# Side-chain changes in a minibinder against a bacterial zinc peptidase

An aspartate set among helical leucines was the most distinctive residue of this site on a bacterial zinc peptidase, placing a charge beside a hydrophobic patch. The binder was a helical, 76-residue minibinder. All structures and changes in binding described here were computed predictions, not laboratory measurements.

Target sequence: MMTTVKSVIEQHGSSAPVNIEQMIRDLGIELDKEAKLSPEISGQIEMLENDTYKISANGDHHYYRRRFTMAHELAHYILHRDLIGRGLDDNQMYRSTVAGNFYNPRVQPSHEIEANQLAADLLVPGKVLRKLWESGERNLEKLAKQFQVSKSAMEIRLKTLNLK

Starting binder: MSEEGMSEEDRDFMEALREFFIRTAIPANLENPKVSEELKKELEEVKKKMKEAKNLEELLKAVREYWEVSRKIAAQ

The two are predicted to dock like this:
Amino acid sequence: MMTTVKSVIEQHGSSAPVNIEQMIRDLGIELDKEAKLSPEISGQIEMLENDTYKISANGDHHYYRRRFTMAHELAHYILHRDLIGRGLDDNQMYRSTVAGNFYNPRVQPSHEIEANQLAADLLVPGKVLRKLWESGERNLEKLAKQFQVSKSAMEIRLKTLNLK
Amino acid sequence: MSEEGMSEEDRDFMEALREFFIRTAIPANLENPKVSEELKKELEEVKKKMKEAKNLEELLKAVREYWEVSRKIAAQ
Repeated sequence: MMTTVKSVIEQHGSSAPVNIEQMIRDLGIELDKEAKLSPEISGQIEMLENDTYKISANGDHHYYRRRFTMAHELAHYILHRDLIGRGLDDNQMYRSTVAGNFYNPRVQPSHEIEANQLAADLLVPGKVLRKLWESGERNLEKLAKQFQVSKSAMEIRLKTLNLK
Repeated sequence: MSEEGMSEEDRDFMEALREFFIRTAIPANLENPKVSEELKKELEEVKKKMKEAKNLEELLKAVREYWEVSRKIAAQ
């Protein structure tokens, strides 16, 4: 694999869908995109003994949901790396749930909000979406499929960008 | 300097993240005629902070400021 900076820029500058798996690999983060997790856990990020990280996404979830989970956990790596580390035990995990439960007691609701905001920014780059919107594409289902996100995620993104 | 605490891999990642926000996230709002001129000025200030950020911590602080402006834009 060559230059990670160039690969990330090329994926985001013209990509729909964003290659979230490649972004994770570019950072040297181990990825289990079909993990066996408890039904209430969407995904997690953990520090491994060799000081590298692993992201897991619940294999029981639909692929579009797993893509959001992967971006969400990558956002925790970017924003909240100090919370992932060696906390109260040696293998402290940062877990996300469908109901928004926090397994790590140091995790606060603001951390989850920030992770969701960055995940949306990463998966649906505003410039790419705006270009499609201005070219005339208004079909919510087609836009959602183009970025490989749910219709509800795309609706939220369009409102956030004040396009709709 | 704090630059000694950053690996080449971390620096490459920081630059990719900076380029992403400067080239994709922020322009979407600056080019949107529905966004007020006042909020566009706030976005330009955030963009400058992103360009000037010397480490990941400073860059992430600017990204959080971008999200504050983004929330104001959504509330217009």

At the start, Phe20 and Phe21 on binder helix 1 lay against that aspartate, target Asp121, while Trp67 on binder helix 3 hydrogen-bonded to it. Each candidate added binder mutations to the best design so far, called the working design, and was compared with it.

## 1. p.Glu19Lys + p.Arg64Val

With p.Glu19Lys + p.Arg64Val, the modelled interface deteriorated. Binder Glu19 in helix 1 had grazed target Ile9, and binder Arg64 in helix 3 had formed a salt bridge with target Glu114. The candidate could not be placed reliably, and neither mutation could be blamed individually.

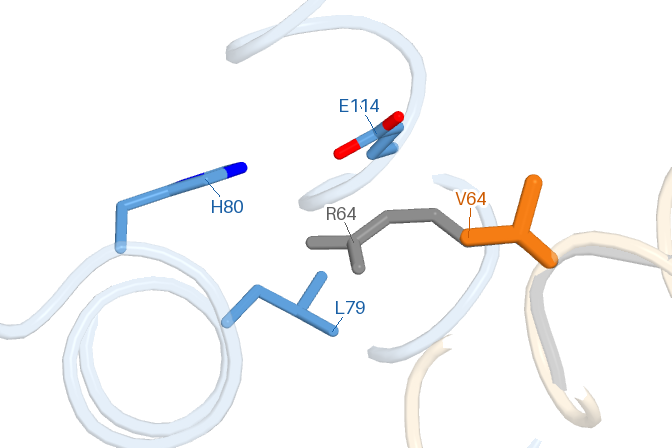
Here p.Arg64Val is overlaid on the earlier pose, with the old side chain gray, the new one orange, and target Leu79, His80 and Glu114 blue. The close-ups each come from a single predicted structure, whose polar contacts are dashed; the text counts only contacts that most of the models share.

## 2. p.Phe13Arg

The mutation p.Phe13Arg improved the modelled interface greatly and entered the working design. In helix 1, phenylalanine had rested against target Leu27 and Ile78. Arginine instead hydrogen-bonded to the backbone of target Ile78 and Leu79, near a helix end where exposed carbonyls often welcome a positive group. That apparently outweighed the like charge of nearby target Arg81, which also gained a salt bridge with binder Glu9.

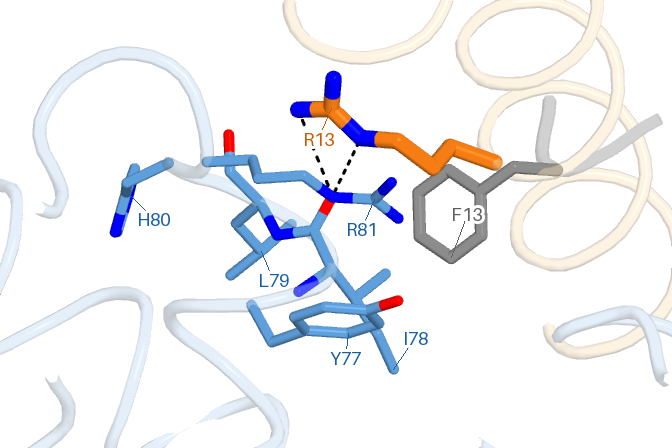
Target Tyr77 through Arg81 are shown around p.Phe13Arg, with the old binder laid onto the new pose.

## 3. p.Arg13Met + p.Ile73Gln

The modelled interface deteriorated sharply with p.Arg13Met + p.Ile73Gln. Methionine touched target Val5, Tyr77 and Ile78 but could not supply arginine's hydrogen bonds. In helix 3, binder position 73 exchanged a hydrogen bond to target Asn162 for one to the backbone of target Thr160. Losing arginine was a plausible cause, though the pairing left this unproven.

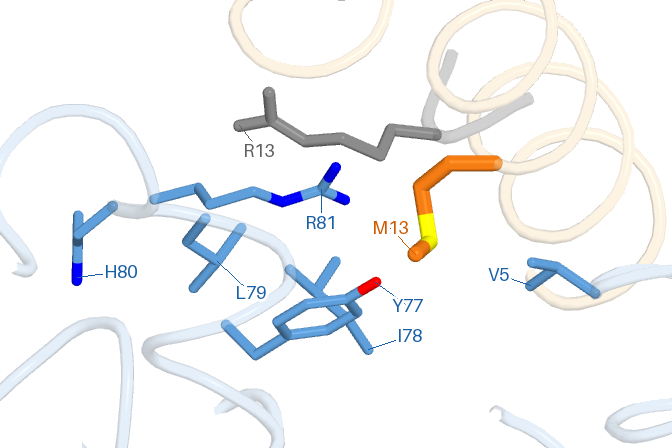
The p.Arg13Met site is drawn with target Val5 and Tyr77 through Arg81.

## 4. p.Ile73Leu

On its own, p.Ile73Leu left the modelled interface essentially unchanged and was not kept. Binder Ile73 had bonded through its backbone to target Asn162, whereas leucine only brushed that region. New hydrogen bonds from binder Lys34 and Gln76 to the same asparagine may have compensated.

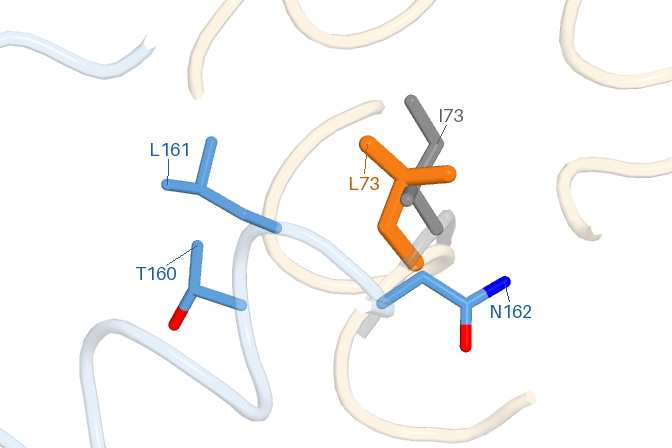
Target Thr160, Leu161 and Asn162 appear beside p.Ile73Leu.

## 5. p.Arg64Gly

After p.Arg64Gly, the modelled interface held steady, and the working design kept arginine. Glycine gave up the salt bridge to target Glu114, while binder Trp67 gained contact with target Leu79. The bridge probably contributed little, as is common when water competes for charged groups.

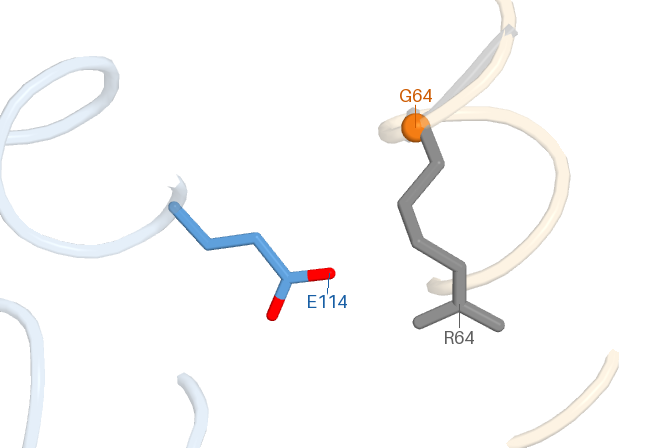
The mutation p.Arg64Gly is shown with target Glu114.

## 6. p.Glu19Ser

The modelled interface improved with p.Glu19Ser, which was carried forward. Glutamate had only skimmed target Lys6, but serine hydrogen-bonded to target Glu10, and binder Arg23 formed a salt bridge with that same residue. Removing a negative charge likely made it easier for helix 1 to engage this acidic spot.

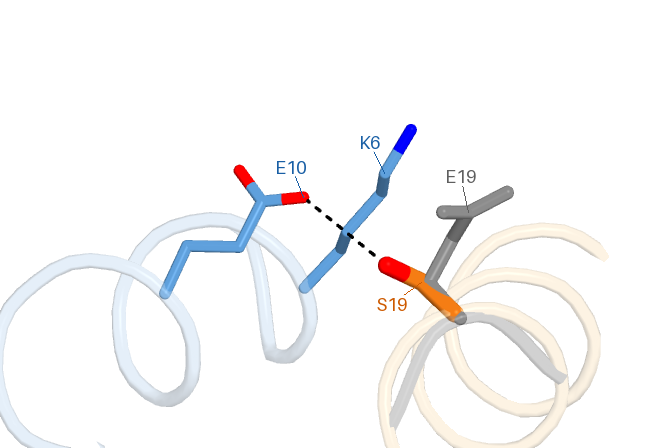
Target Lys6 and Glu10 are drawn alongside p.Glu19Ser.

## 7. p.Ala28Tyr + p.Ala74Tyr

Combining p.Ala28Tyr + p.Ala74Tyr made the modelled interface deteriorate severely. In helix 1, binder Tyr28 kept alanine's contacts with target Gly126 and Lys127 and added Arg130 and Leu161. In helix 3, binder Tyr74 reached target Lys159 as well as Thr160. However, binder Asn32 lost its hydrogen bonds to the target backbone, and binder Phe21 left target Leu118. One or both bulky rings may have displaced more useful interactions.

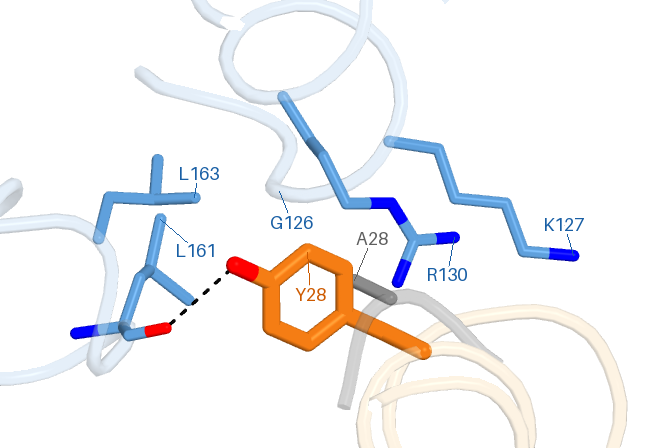
This view shows p.Ala28Tyr with target Gly126, Lys127, Arg130, Leu161 and Leu163.

## 8. p.Ile73Glu

With p.Ile73Glu, the modelled interface deteriorated. The hydrogen bond from the binder backbone to target Asn162 gave way to a faint contact. Leucine had lost that bond harmlessly, so the added charge or a lack of replacement bonds may have mattered, but the contacts did not settle it.

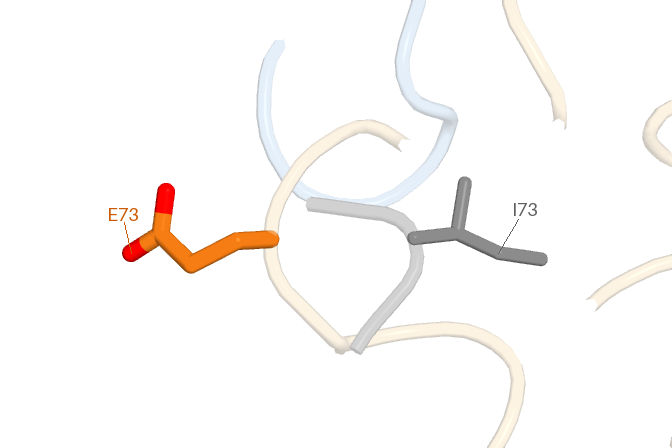
For p.Ile73Glu, the old binder is laid onto the new pose, with no target residue near enough to draw.

## 9. p.Phe21Gly

A large deterioration of the modelled interface followed p.Phe21Gly. The ring had covered target Leu118, whereas glycine made no lasting contact. This probably cost hydrophobic burial, and glycine's flexibility may also have loosened binder helix 1.

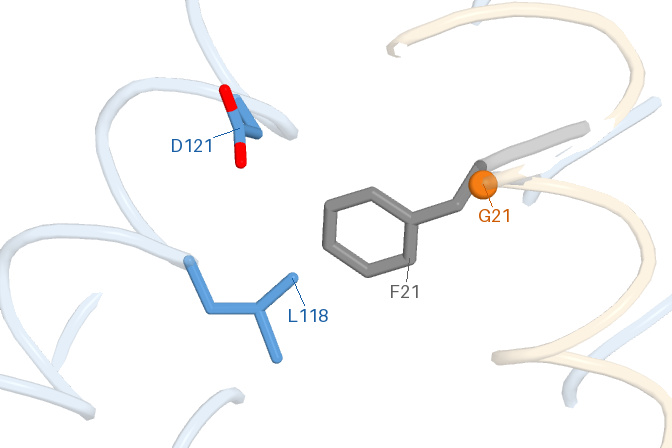
Target Leu118 and Asp121 are shown next to p.Phe21Gly.

## 10. p.Asp12Ala + p.Trp67Leu

The pair p.Asp12Ala + p.Trp67Leu caused the modelled interface to deteriorate steeply, leaving no dependable binding geometry. Binder Asp12 in helix 1 had hydrogen-bonded to the backbone of target Val5 and Lys6. Binder Trp67 had lain against target Leu79, Glu114, Gln117 and Leu118 while bonding to Asp121. Neither replacement side chain could form hydrogen bonds, and either loss might have dominated.

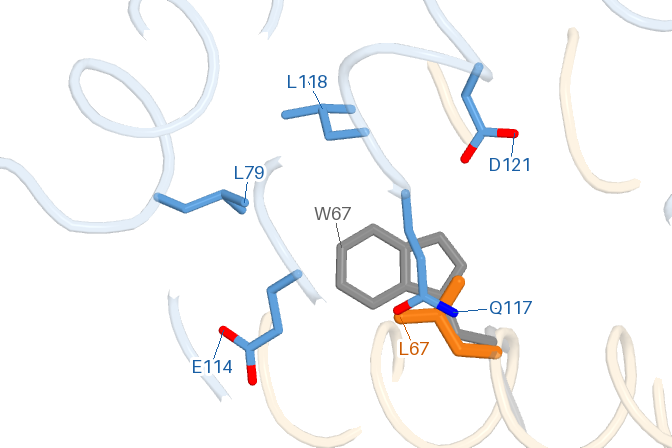
Overlaid on the earlier pose, p.Trp67Leu appears with target Leu79, Glu114, Gln117, Leu118 and Asp121.

## 11. p.Phe20Arg + p.Ile73Asn

Under p.Phe20Arg + p.Ile73Asn, the modelled interface deteriorated greatly, and the binder's placement became uncertain. Binder Phe20 had nestled against target Ile9, Asp121 and Leu122, a largely hydrophobic setting that probably suited arginine poorly despite the aspartate. Binder position 73, previously bonded to target Asn162, could also have contributed.

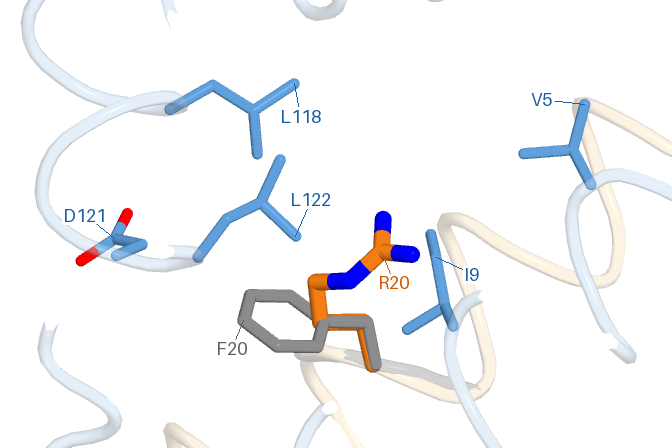
The p.Phe20Arg variant is laid onto the earlier pose beside target Val5, Ile9, Leu118, Asp121 and Leu122.

## 12. p.Ala25Glu + p.Leu59Gln

Together, p.Ala25Glu + p.Leu59Gln improved the modelled interface, and both joined the working design. Neither original residue had consistently touched the target. From helix 1, binder Glu25 formed a salt bridge with target Arg157 and a hydrogen bond to the backbone of target Gly126, despite lying near the like charge of target Asp121.

Binder Gln59 in helix 3 stayed out of contact, although its neighbour Leu60 regained target Leu79. The contacts pointed toward the glutamate, but neither mutation was tested alone.

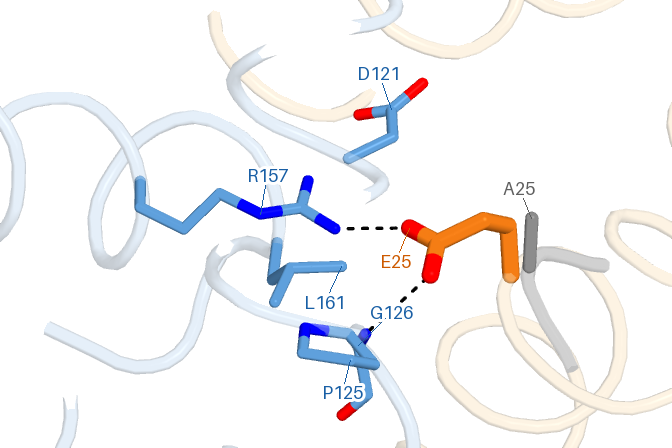
Target Asp121, Pro125, Gly126, Arg157 and Leu161 are drawn around p.Ala25Glu.

## 13. p.Ala16Val + p.Asn29Tyr

The modelled interface deteriorated with p.Ala16Val + p.Asn29Tyr, both in helix 1. Valine kept alanine's contact with target Val5 but traded Lys6 for Ile9, and tyrosine engaged target Thr160 and Leu161, which asparagine had hardly reached. Meanwhile, binder Asp12 lost its hydrogen bonds to the target backbone. Extra bulk at either position may have shifted the helix.

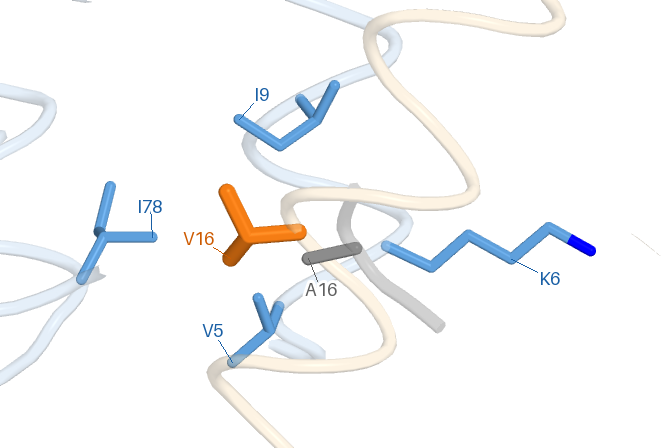
This close-up shows p.Ala16Val with target Val5, Lys6, Ile9 and Ile78.

## 14. p.Pro27Trp

Introducing p.Pro27Trp made no appreciable difference to the modelled interface, so proline stayed. This helix 1 position had made no stable contact, while tryptophan leaned on target Lys127 and Arg130. Any benefit may have been offset by losses elsewhere, including the salt bridge between binder Glu31 and target Arg130.

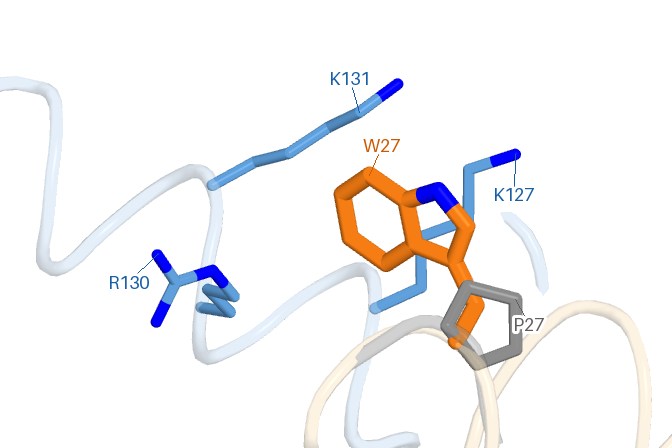
Target Lys127, Arg130 and Lys131 accompany p.Pro27Trp.

## 15. p.Ala74Gln

The modelled interface was much the same with p.Ala74Gln, which was not retained. Glutamine met target Lys159 and Thr160 just as alanine had, suggesting room for a longer side chain but no useful partner for its amide.

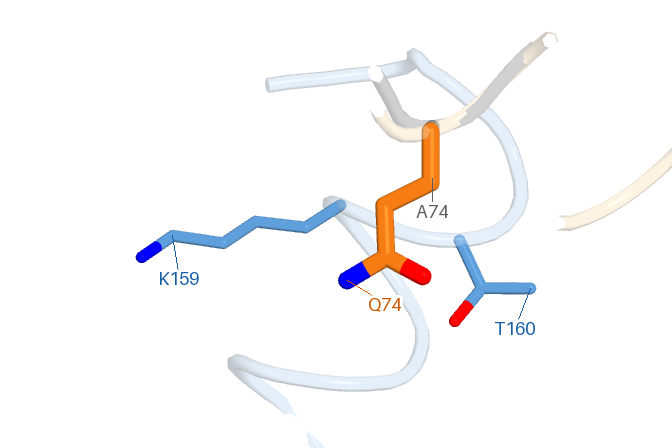
The p.Ala74Gln site is shown with target Lys159 and Thr160.

## 16. p.Lys34Tyr

With p.Lys34Tyr, the modelled interface neither improved nor deteriorated noticeably, and lysine remained. This binder loop residue had hydrogen-bonded to the backbone of target Leu163, whereas tyrosine merely grazed target Asn162. The bond therefore seemed dispensable.

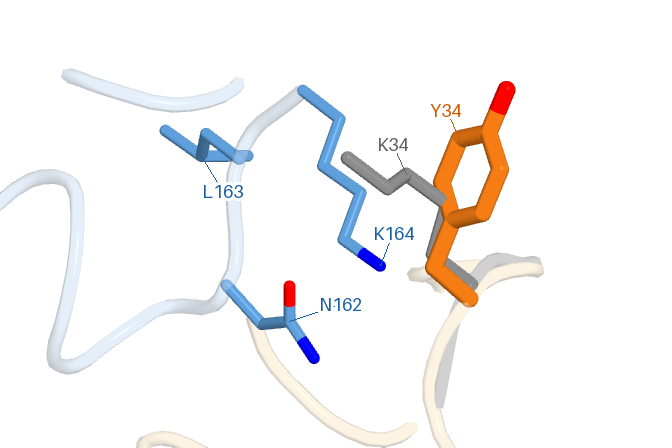
Target Asn162, Leu163 and Lys164 are drawn near p.Lys34Tyr.

## 17. p.Arg64Asn

The mutation p.Arg64Asn left the modelled interface about level and was not adopted. A hydrogen bond replaced the salt bridge to target Glu114, and binder Glu31 lost its bridge to target Arg130. As with glycine, positive charge at binder position 64 appeared unnecessary.

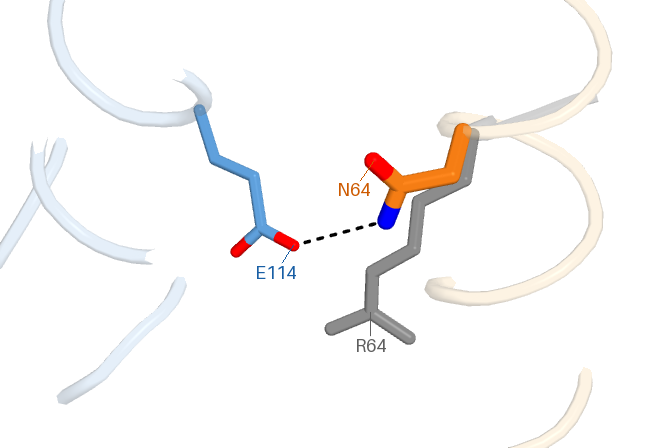
Target Glu114 is shown beside p.Arg64Asn.

## The final design and what the target favored

Candidate 12 was the best overall, carrying p.Phe13Arg + p.Glu19Ser + p.Ala25Glu + p.Leu59Gln. Its modelled interface was confidently predicted and greatly improved over the start.

Final binder: MSEEGMSEEDRDRMEALRSFFIRTEIPANLENPKVSEELKKELEEVKKKMKEAKNLEEQLKAVREYWEVSRKIAAQ

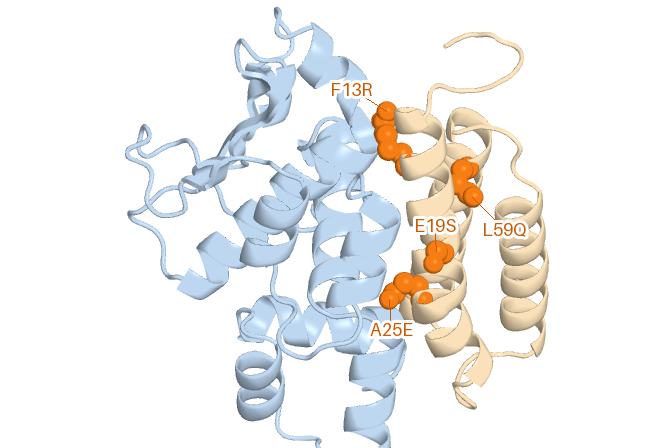
The whole final complex shows the target in pale blue and the binder in pale orange, with side chains that differ from the start as orange spheres.

The predictions favored an aromatic centre, with binder Phe20, Phe21 and Trp67 covering the surface around target Leu118, Asp121 and Leu122, although only Phe21 was tested alone. Around it they favored well-placed polar groups on the binder: Arg13 for the backbone of target Ile78 and Leu79, and a small, neutral Ser19 for target Glu10. Binder Glu25 facing target Arg157, and binder Asp12 and Asn32 bonding to the target backbone, had less direct support.

Binder positions 27, 34, 64 and 74 tolerated the single mutations tried, without gain. The predictions argued against removing the ring at binder position 21 or placing glutamate at 73. From paired mutations only, they also discouraged arginine at 20 and added bulk around 16, 28 and 29, where new contacts came with the loss of existing hydrogen bonds.